# Side-chain substitutions in a minibinder against carbonic anhydrase

The target is carbonic anhydrase, with the sequence: MVSGKFGTVINCIDGRTQLPVSNWIKENYSVDYVDTITEPGPDKVFLEANIEKIEQIKSKILISIKAHNSTLIVIAGHHDCAANPISKDEHLIQIRTSISLIKSWNLPVKVMGLWVNDQWKVQLVDE

The starting binder has the sequence: SQLEQLTKRLKRLVERAREKGGTPKMVETIREQINLLKAMREAARRGGESSPEFQKLKKTFEALDDKLEGMI

Structure prediction before any mutation:
Amino acid sequence: MVSGKFGTVINCIDGRTQLPVSNWIKENYSVDYVDTITEPGPDKVFLEANIEKIEQIKSKILISIKAHNSTLIVIAGHHDCAANPISKDEHLIQIRTSISLIKSWNLPVKVMGLWVNDQWKVQLVDE
Amino acid sequence: SQLEQLTKRLKRLVERAREKGGTPKMVETIREQINLLKAMREAARRGGESSPEFQKLKKTFEALDDKLEGMI
Repeated sequence: MVSGKFGTVINCIDGRTQLPVSNWIKENYSVDYVDTITEPGPDKVFLEANIEKIEQIKSKILISIKAHNSTLIVIAGHHDCAANPISKDEHLIQIRTSISLIKSWNLPVKVMGLWVNDQWKVQLVDE
Repeated sequence: SQLEQLTKRLKRLVERAREKGGTPKMVETIREQINLLKAMREAARRGGESSPEFQKLKKTFEALDDKLEGMI
């Protein structure tokens, strides 16, 4: 059993979002560490219906829960995402829908979504 | 644009669906609409929002909008 409290985030490979998202989670939730899973355009990835990719992401989430007792899953989308070049409104639709998908797994964790805006500030979308 | 208007409408419906618990059927309908937005964007690039291709996709999108609203 590891020491400290953990959360899990599915974030973009884009380095501009890495620290802002992880720091926001640590500052706004009582976690000491953030396990990070990266996908290019994670809000898009959850909704493309590629079962193999979704299972790969889920298996990493399950490791975080089982090995680290993570109590929080976070899905993040961000402004100026090369892998998902859509409007802010479309990103928010995808983030909220991804939250619903993750919640359907019935894991014993809180699920929430974050948006990284054009000033690289993190905003809560849904919990 | 028509695409922007439809996107904003879907955003509002998704917000309402989340308030009502977001069932698997709602999520599947929303995923279909997300895919249609991608197809509509490409149709707009090829022939504009007045093109027959765009208008056909729009009709399908609006039918799914009505289906989603009926679930809420």

All structures and binding outcomes described here are computed predictions, and none comes from an assay.

## The interface around target D89, E90 and I93

As far as predicted binding goes, K11Y in the binder's first helix is strongly detrimental. In the starting design, which is the initial parent sequence, K11 lies against target D89 and I93 and forms a salt bridge with D89. The tyrosine variant has no reliably modelled binding mode. The substitution removes a charge, but the difficulty may instead lie in fitting a rigid aromatic ring where a slender, flexible chain sits.

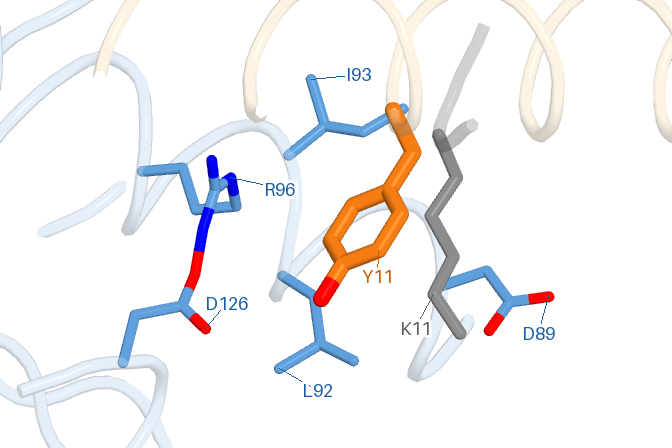
Binder substitution K11Y, with the old side chain in gray, the new one in orange and target residues, including D89, I93 and R96, in blue. These views use one predicted model apiece and draw its polar contacts as dashes; the text follows the consensus of the predictions, so the two can differ.

With L10A, the binder is expected to bind much less tightly. L10, also in the first helix, makes a hydrophobic contact with target I93, whereas the alanine variant cannot be placed on the target with confidence. A methyl group is probably too short to cover the isoleucine.

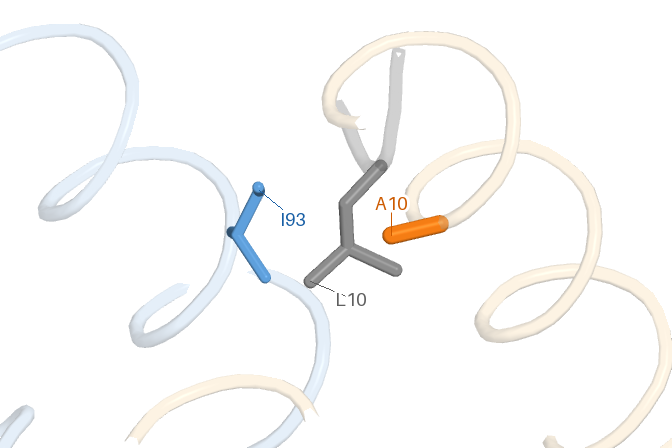
Binder substitution L10A beside target I93.

Taken on its own, R41M in the second helix appears to disfavor predicted binding strongly. Binder R41 forms a salt bridge with target E90, and with methionine no dependable complex emerges. Methionine is long but uncharged, which suggests that reach alone is insufficient opposite this carboxylate.

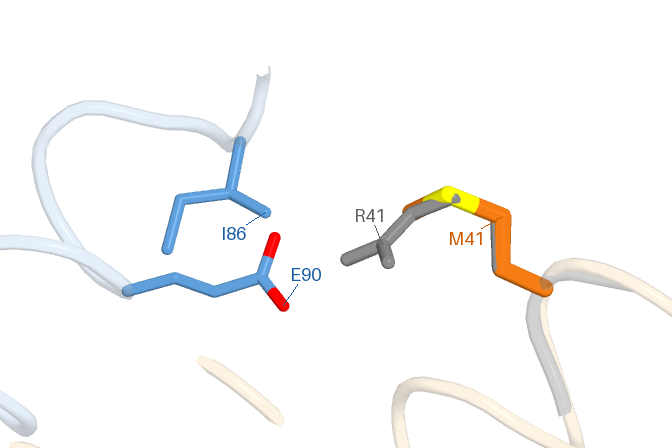
R41M laid onto the parent's pose, near target I86 and E90.

T7H is a large predicted loss for binding. Binder T7 sits early in the first helix, against target D89 and E90, and histidine leaves the binding mode uncertain. The imidazole ring may be too large for a site that accommodates threonine. The starting design remains the parent sequence.

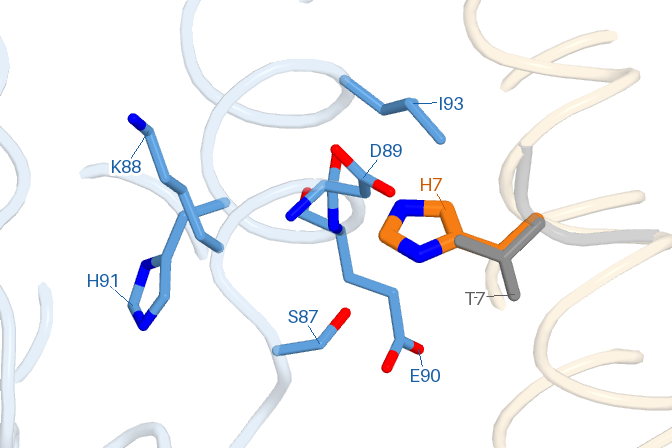
T7H laid onto the parent's pose, with target residues including D89, E90 and I93.

## The interface from target L47 to E90 and I93

R31I leaves the design a much stronger binder in the predictions. In the second helix, R31 rests against target L47 and donates a hydrogen bond to its backbone. Isoleucine gives up that bond but retains the contact with L47. A compact hydrocarbon plausibly suits the leucine better than a long, charged chain that is costly to immobilize and to strip of water. R31I is carried forward into the parent sequence.

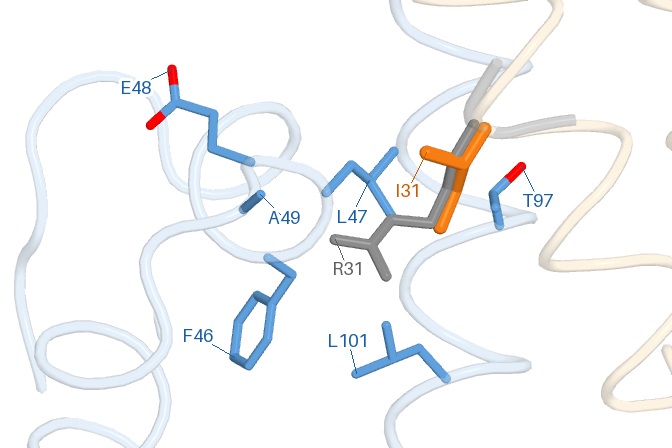
Binder substitution R31I, with target residues including F46, L47, T97 and L101.

As far as binding the target goes, L37S is predicted to be highly detrimental. Binder L37, in the second helix, only grazes target E90, yet the serine variant has no convincing placement. So slight a contact does not explain the result. Leucine may help stabilize the binder's own helix, a conformation that serine favors less.

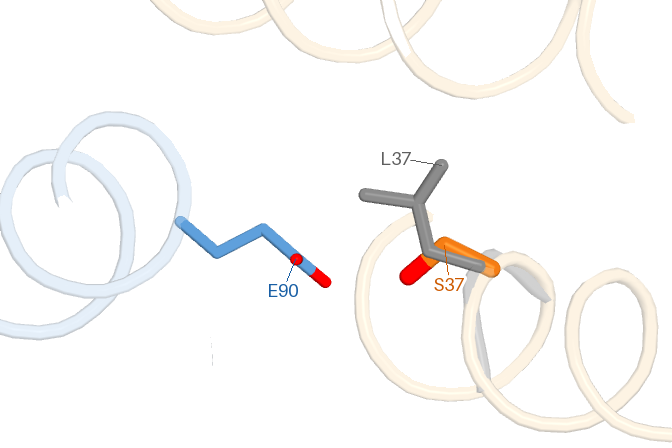
L37S superimposed on the parent's pose, beside target E90.

With I31W, the binder is expected to bind far less tightly. The parent's I31 nestles against target L47, while the tryptophan variant yields no trustworthy complex. Hydrophobicity alone seems insufficient here, and the indole may exceed the available space.

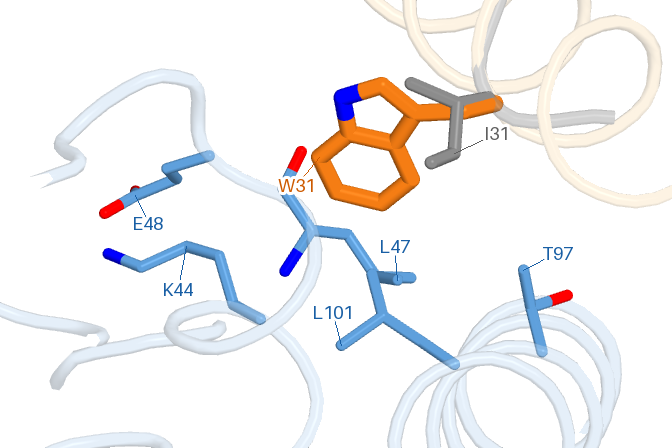
I31W superimposed on the parent's pose, with target residues including K44, L47 and E48.

Taken on its own, I34N appears strongly unfavorable to modelled binding. I34, in the second helix, contacts target I93, and with asparagine the binder's position becomes uncertain. A polar amide would probably lose hydrogen bonds to water here without finding replacements on the target's isoleucine side chain.

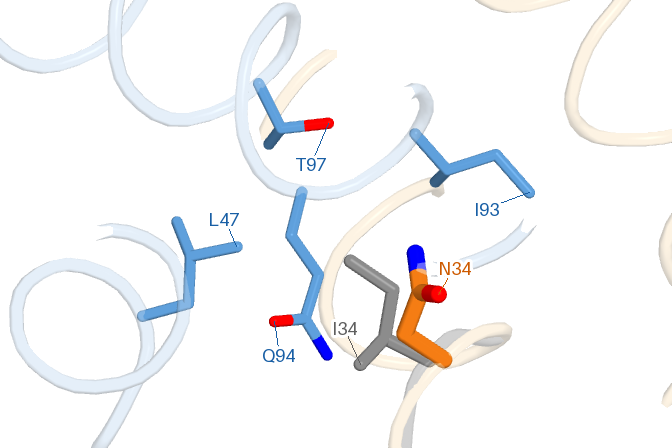
I34N superimposed on the parent's pose, near target L47, I93, Q94 and T97.

L37G is a large loss for computed binding. Glycine removes the side chain that lightly brushes target E90, and no binding mode is well supported. As with serine, the effect is out of proportion to the contact and may reflect a less stable second helix.

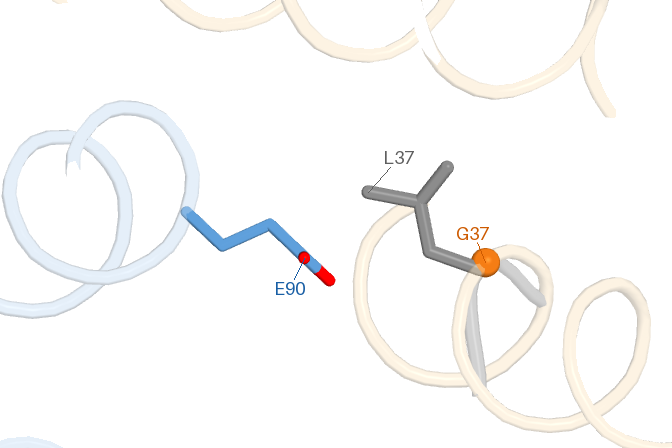
L37G overlaid on the parent's pose, beside target E90.

L10E is predicted to leave the design a much weaker binder. L10 meets target I93 in the parent, whereas the glutamate variant cannot be positioned reliably. Together with L10A, this suggests that the position needs both sufficient size and nonpolar character.

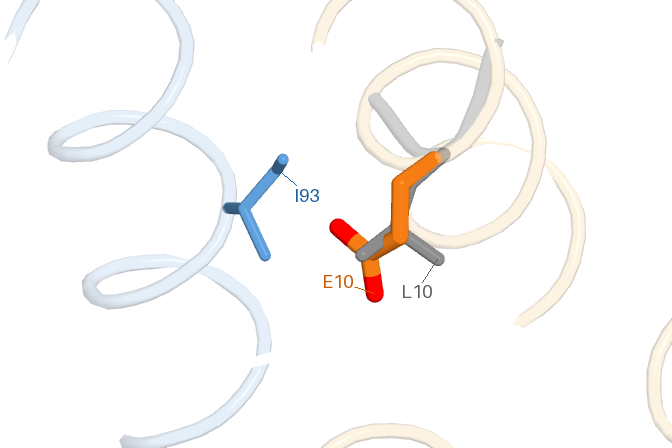
L10E overlaid on the parent's pose, beside target I93.

## The interface around target R96 and S100

As far as predicted binding goes, V27L is strongly detrimental. V27, in the second helix, makes only marginal contact with target T97 and S100, while leucine settles against target S100 and L101. These closer contacts do not account for the loss, although the longer side chain may disturb how the rest of the helix sits.

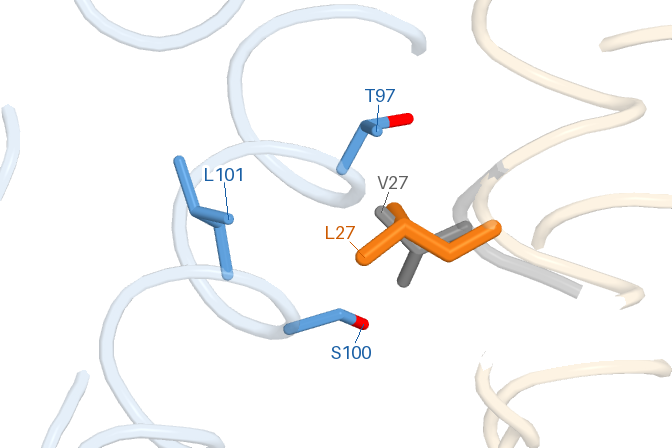
Binder substitution V27L near target T97, S100 and L101.

With K11N, the binder is expected to bind about as tightly as before. The parent's K11 touches target D89, L92 and I93 and forms a salt bridge with D89. Asparagine keeps the I93 contact and hydrogen bonds to target D89 and R96, which may compensate for the lost ion pair. A positive charge thus seems dispensable here, pointing to size or shape as the problem with tyrosine. The parent sequence keeps K11.

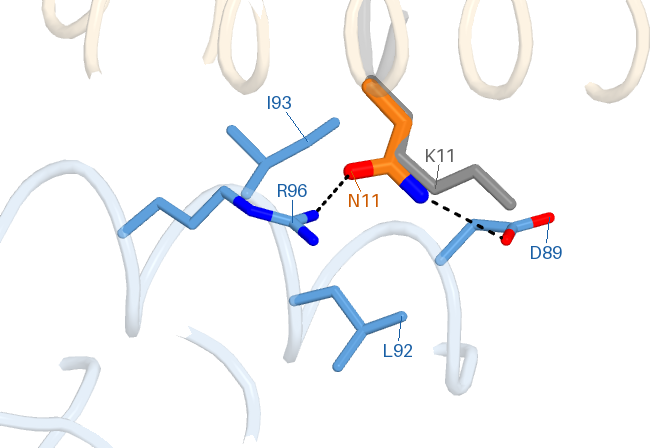
Binder substitution K11N among target D89, L92, I93 and R96.

Taken on its own, E15Q appears to disfavor computed binding strongly. Binder E15, in the first helix, lies against target R96, and the glutamine variant lacks a well-defined complex. Because the two side chains are similar in shape, loss of negative charge near the arginine is a plausible cause. That inference is tentative, since the salt bridge between these residues in the starting design is not seen in this parent.

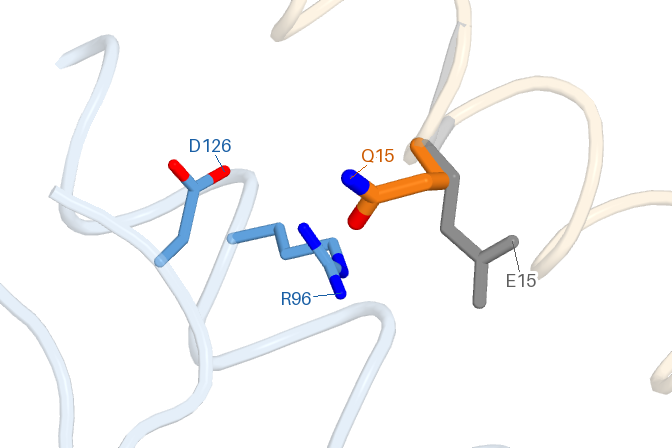
E15Q laid onto the parent's pose, near target R96 and D126.

## The second helix opposite target E90 and Q94

I34L is a predicted gain for binding. Where the parent's I34 contacts target I93, leucine reaches target E90 and Q94 as well. Nearby, binder V27 now rests against target T97, and binder L37 against target E90. Leucine has the same volume as isoleucine but branches farther from the backbone, which may let the helix sit more snugly while preserving the nonpolar character that asparagine lacks. I34L joins R31I in the parent sequence.

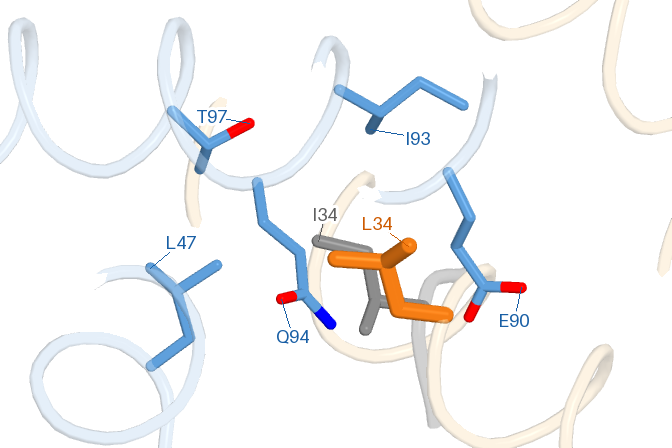
Binder substitution I34L among target L47, E90, I93, Q94 and T97.

L37K leaves the design a far weaker binder in the predictions. L37 now lies against target E90, and although lysine could in principle pair with that carboxylate, the variant has no credible bound arrangement. The position may depend on leucine's nonpolar bulk, and a positive charge one turn from binder R41 could also be unfavorable.

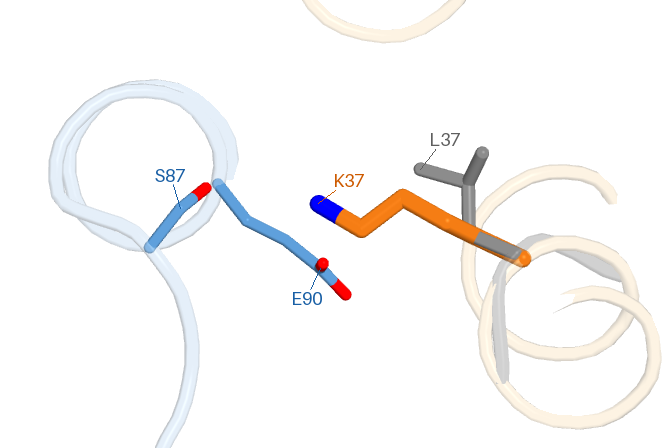
L37K laid onto the parent's pose, near target S87 and E90.

As far as binding the target goes, L37R is also predicted to be highly detrimental. The leucine contact with target E90 again gives way to an uncertain complex. Since serine, glycine, lysine and arginine all fare poorly, the simplest inference is that position 37 needs a hydrophobic side chain, whether for the interface or for the binder's own fold.

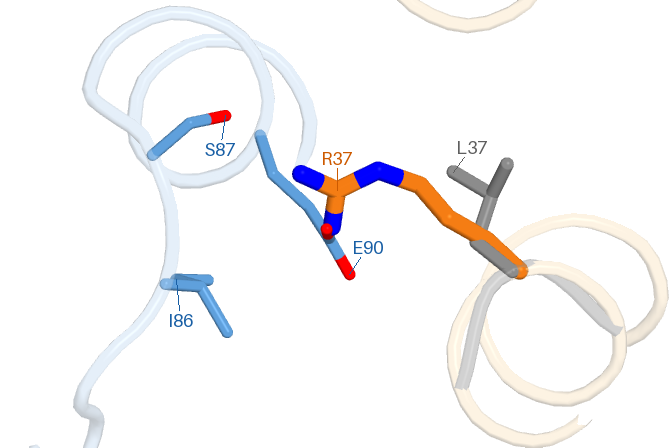
L37R laid onto the parent's pose, near target I86, S87 and E90.

## The loop and first helix near target S100 and D126

With G22M, the binder is expected to bind roughly as tightly as the parent. G22, in a binder loop, scarcely reaches target S100. Methionine makes fuller contact with that serine, but the hydrogen bond from binder R18 to S100 disappears. The two changes may offset each other, and the substitution is not carried forward.

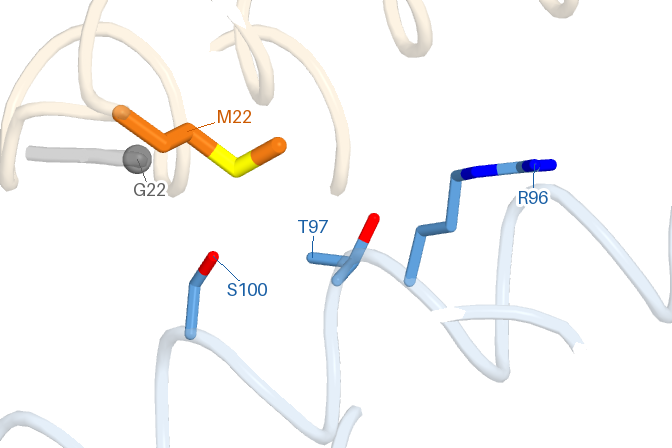
Binder substitution G22M near target R96, T97 and S100.

Taken on its own, R18S appears about neutral for predicted binding. R18, in the first helix, contacts target R96 and D126, forms a salt bridge with D126 and hydrogen bonds to target S100. Serine only skims R96 and D126, and the salt bridge that binder E15 makes with R96 in this parent is also lost. However, R18 sits close to the like charge of target K103, so relief of that repulsion may balance the losses. The parent sequence keeps R18.

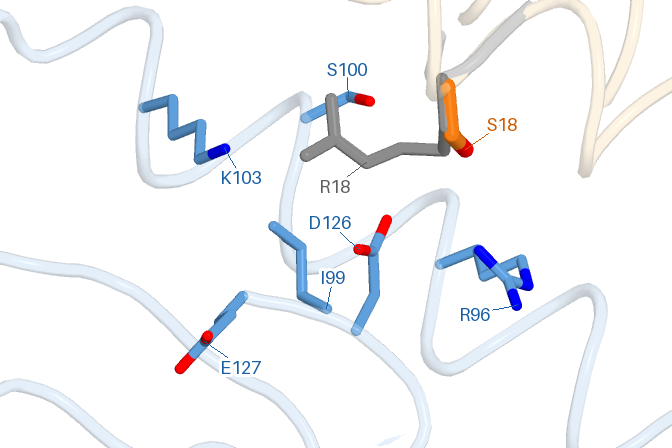
Binder substitution R18S, with target residues including R96, S100, K103 and D126.

## The interface as a whole

The best design in the series is R31I/I34L, which has a confidently modelled interface and is predicted to bind far better than the starting design.

Its sequence is: SQLEQLTKRLKRLVERAREKGGTPKMVETIIEQLNLLKAMREAARRGGESSPEFQKLKKTFEALDDKLEGMI

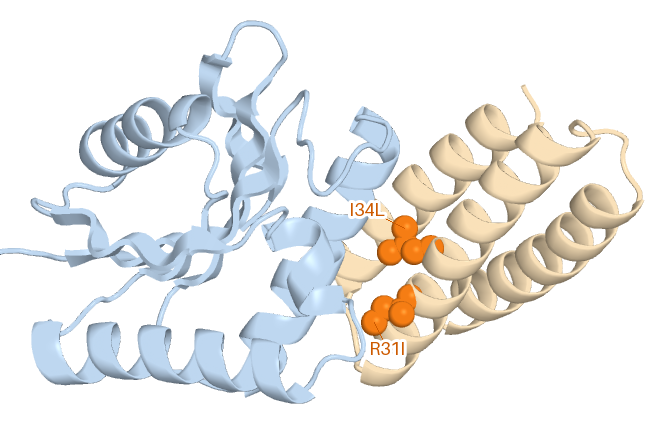
The whole R31I/I34L complex, with the target in pale blue, the binder in pale orange and the side chains that differ from the start as orange spheres.

The predictions favor a binder that presents medium-sized aliphatic side chains to target L47 and to the helix face around target I93. Binder L10 and L34 meet I93, I31 meets L47, and L37 lies against target E90. Shape matters within this group: isoleucine is preferred to arginine or tryptophan at position 31, leucine to isoleucine at 34, and valine to leucine at 27, opposite target T97. Binder V14 contacts target I93 and R96, and binder I30 contacts T97, but neither position is varied.

Around this nonpolar center, the predictions favor arginine at binder position 41 opposite target E90, glutamate at 15 opposite target R96, and a compact threonine at 7 beside target D89 and E90. There is more latitude at binder position 11, which accepts lysine or asparagine, at 18, which accepts arginine or serine, and at 22, which accepts glycine or methionine. On the same computed evidence, the choices to avoid are aromatic rings at 7, 11 and 31, very small or charged side chains at 10 and 37, a polar amide at 34, and removal of the charge at 15 or 41.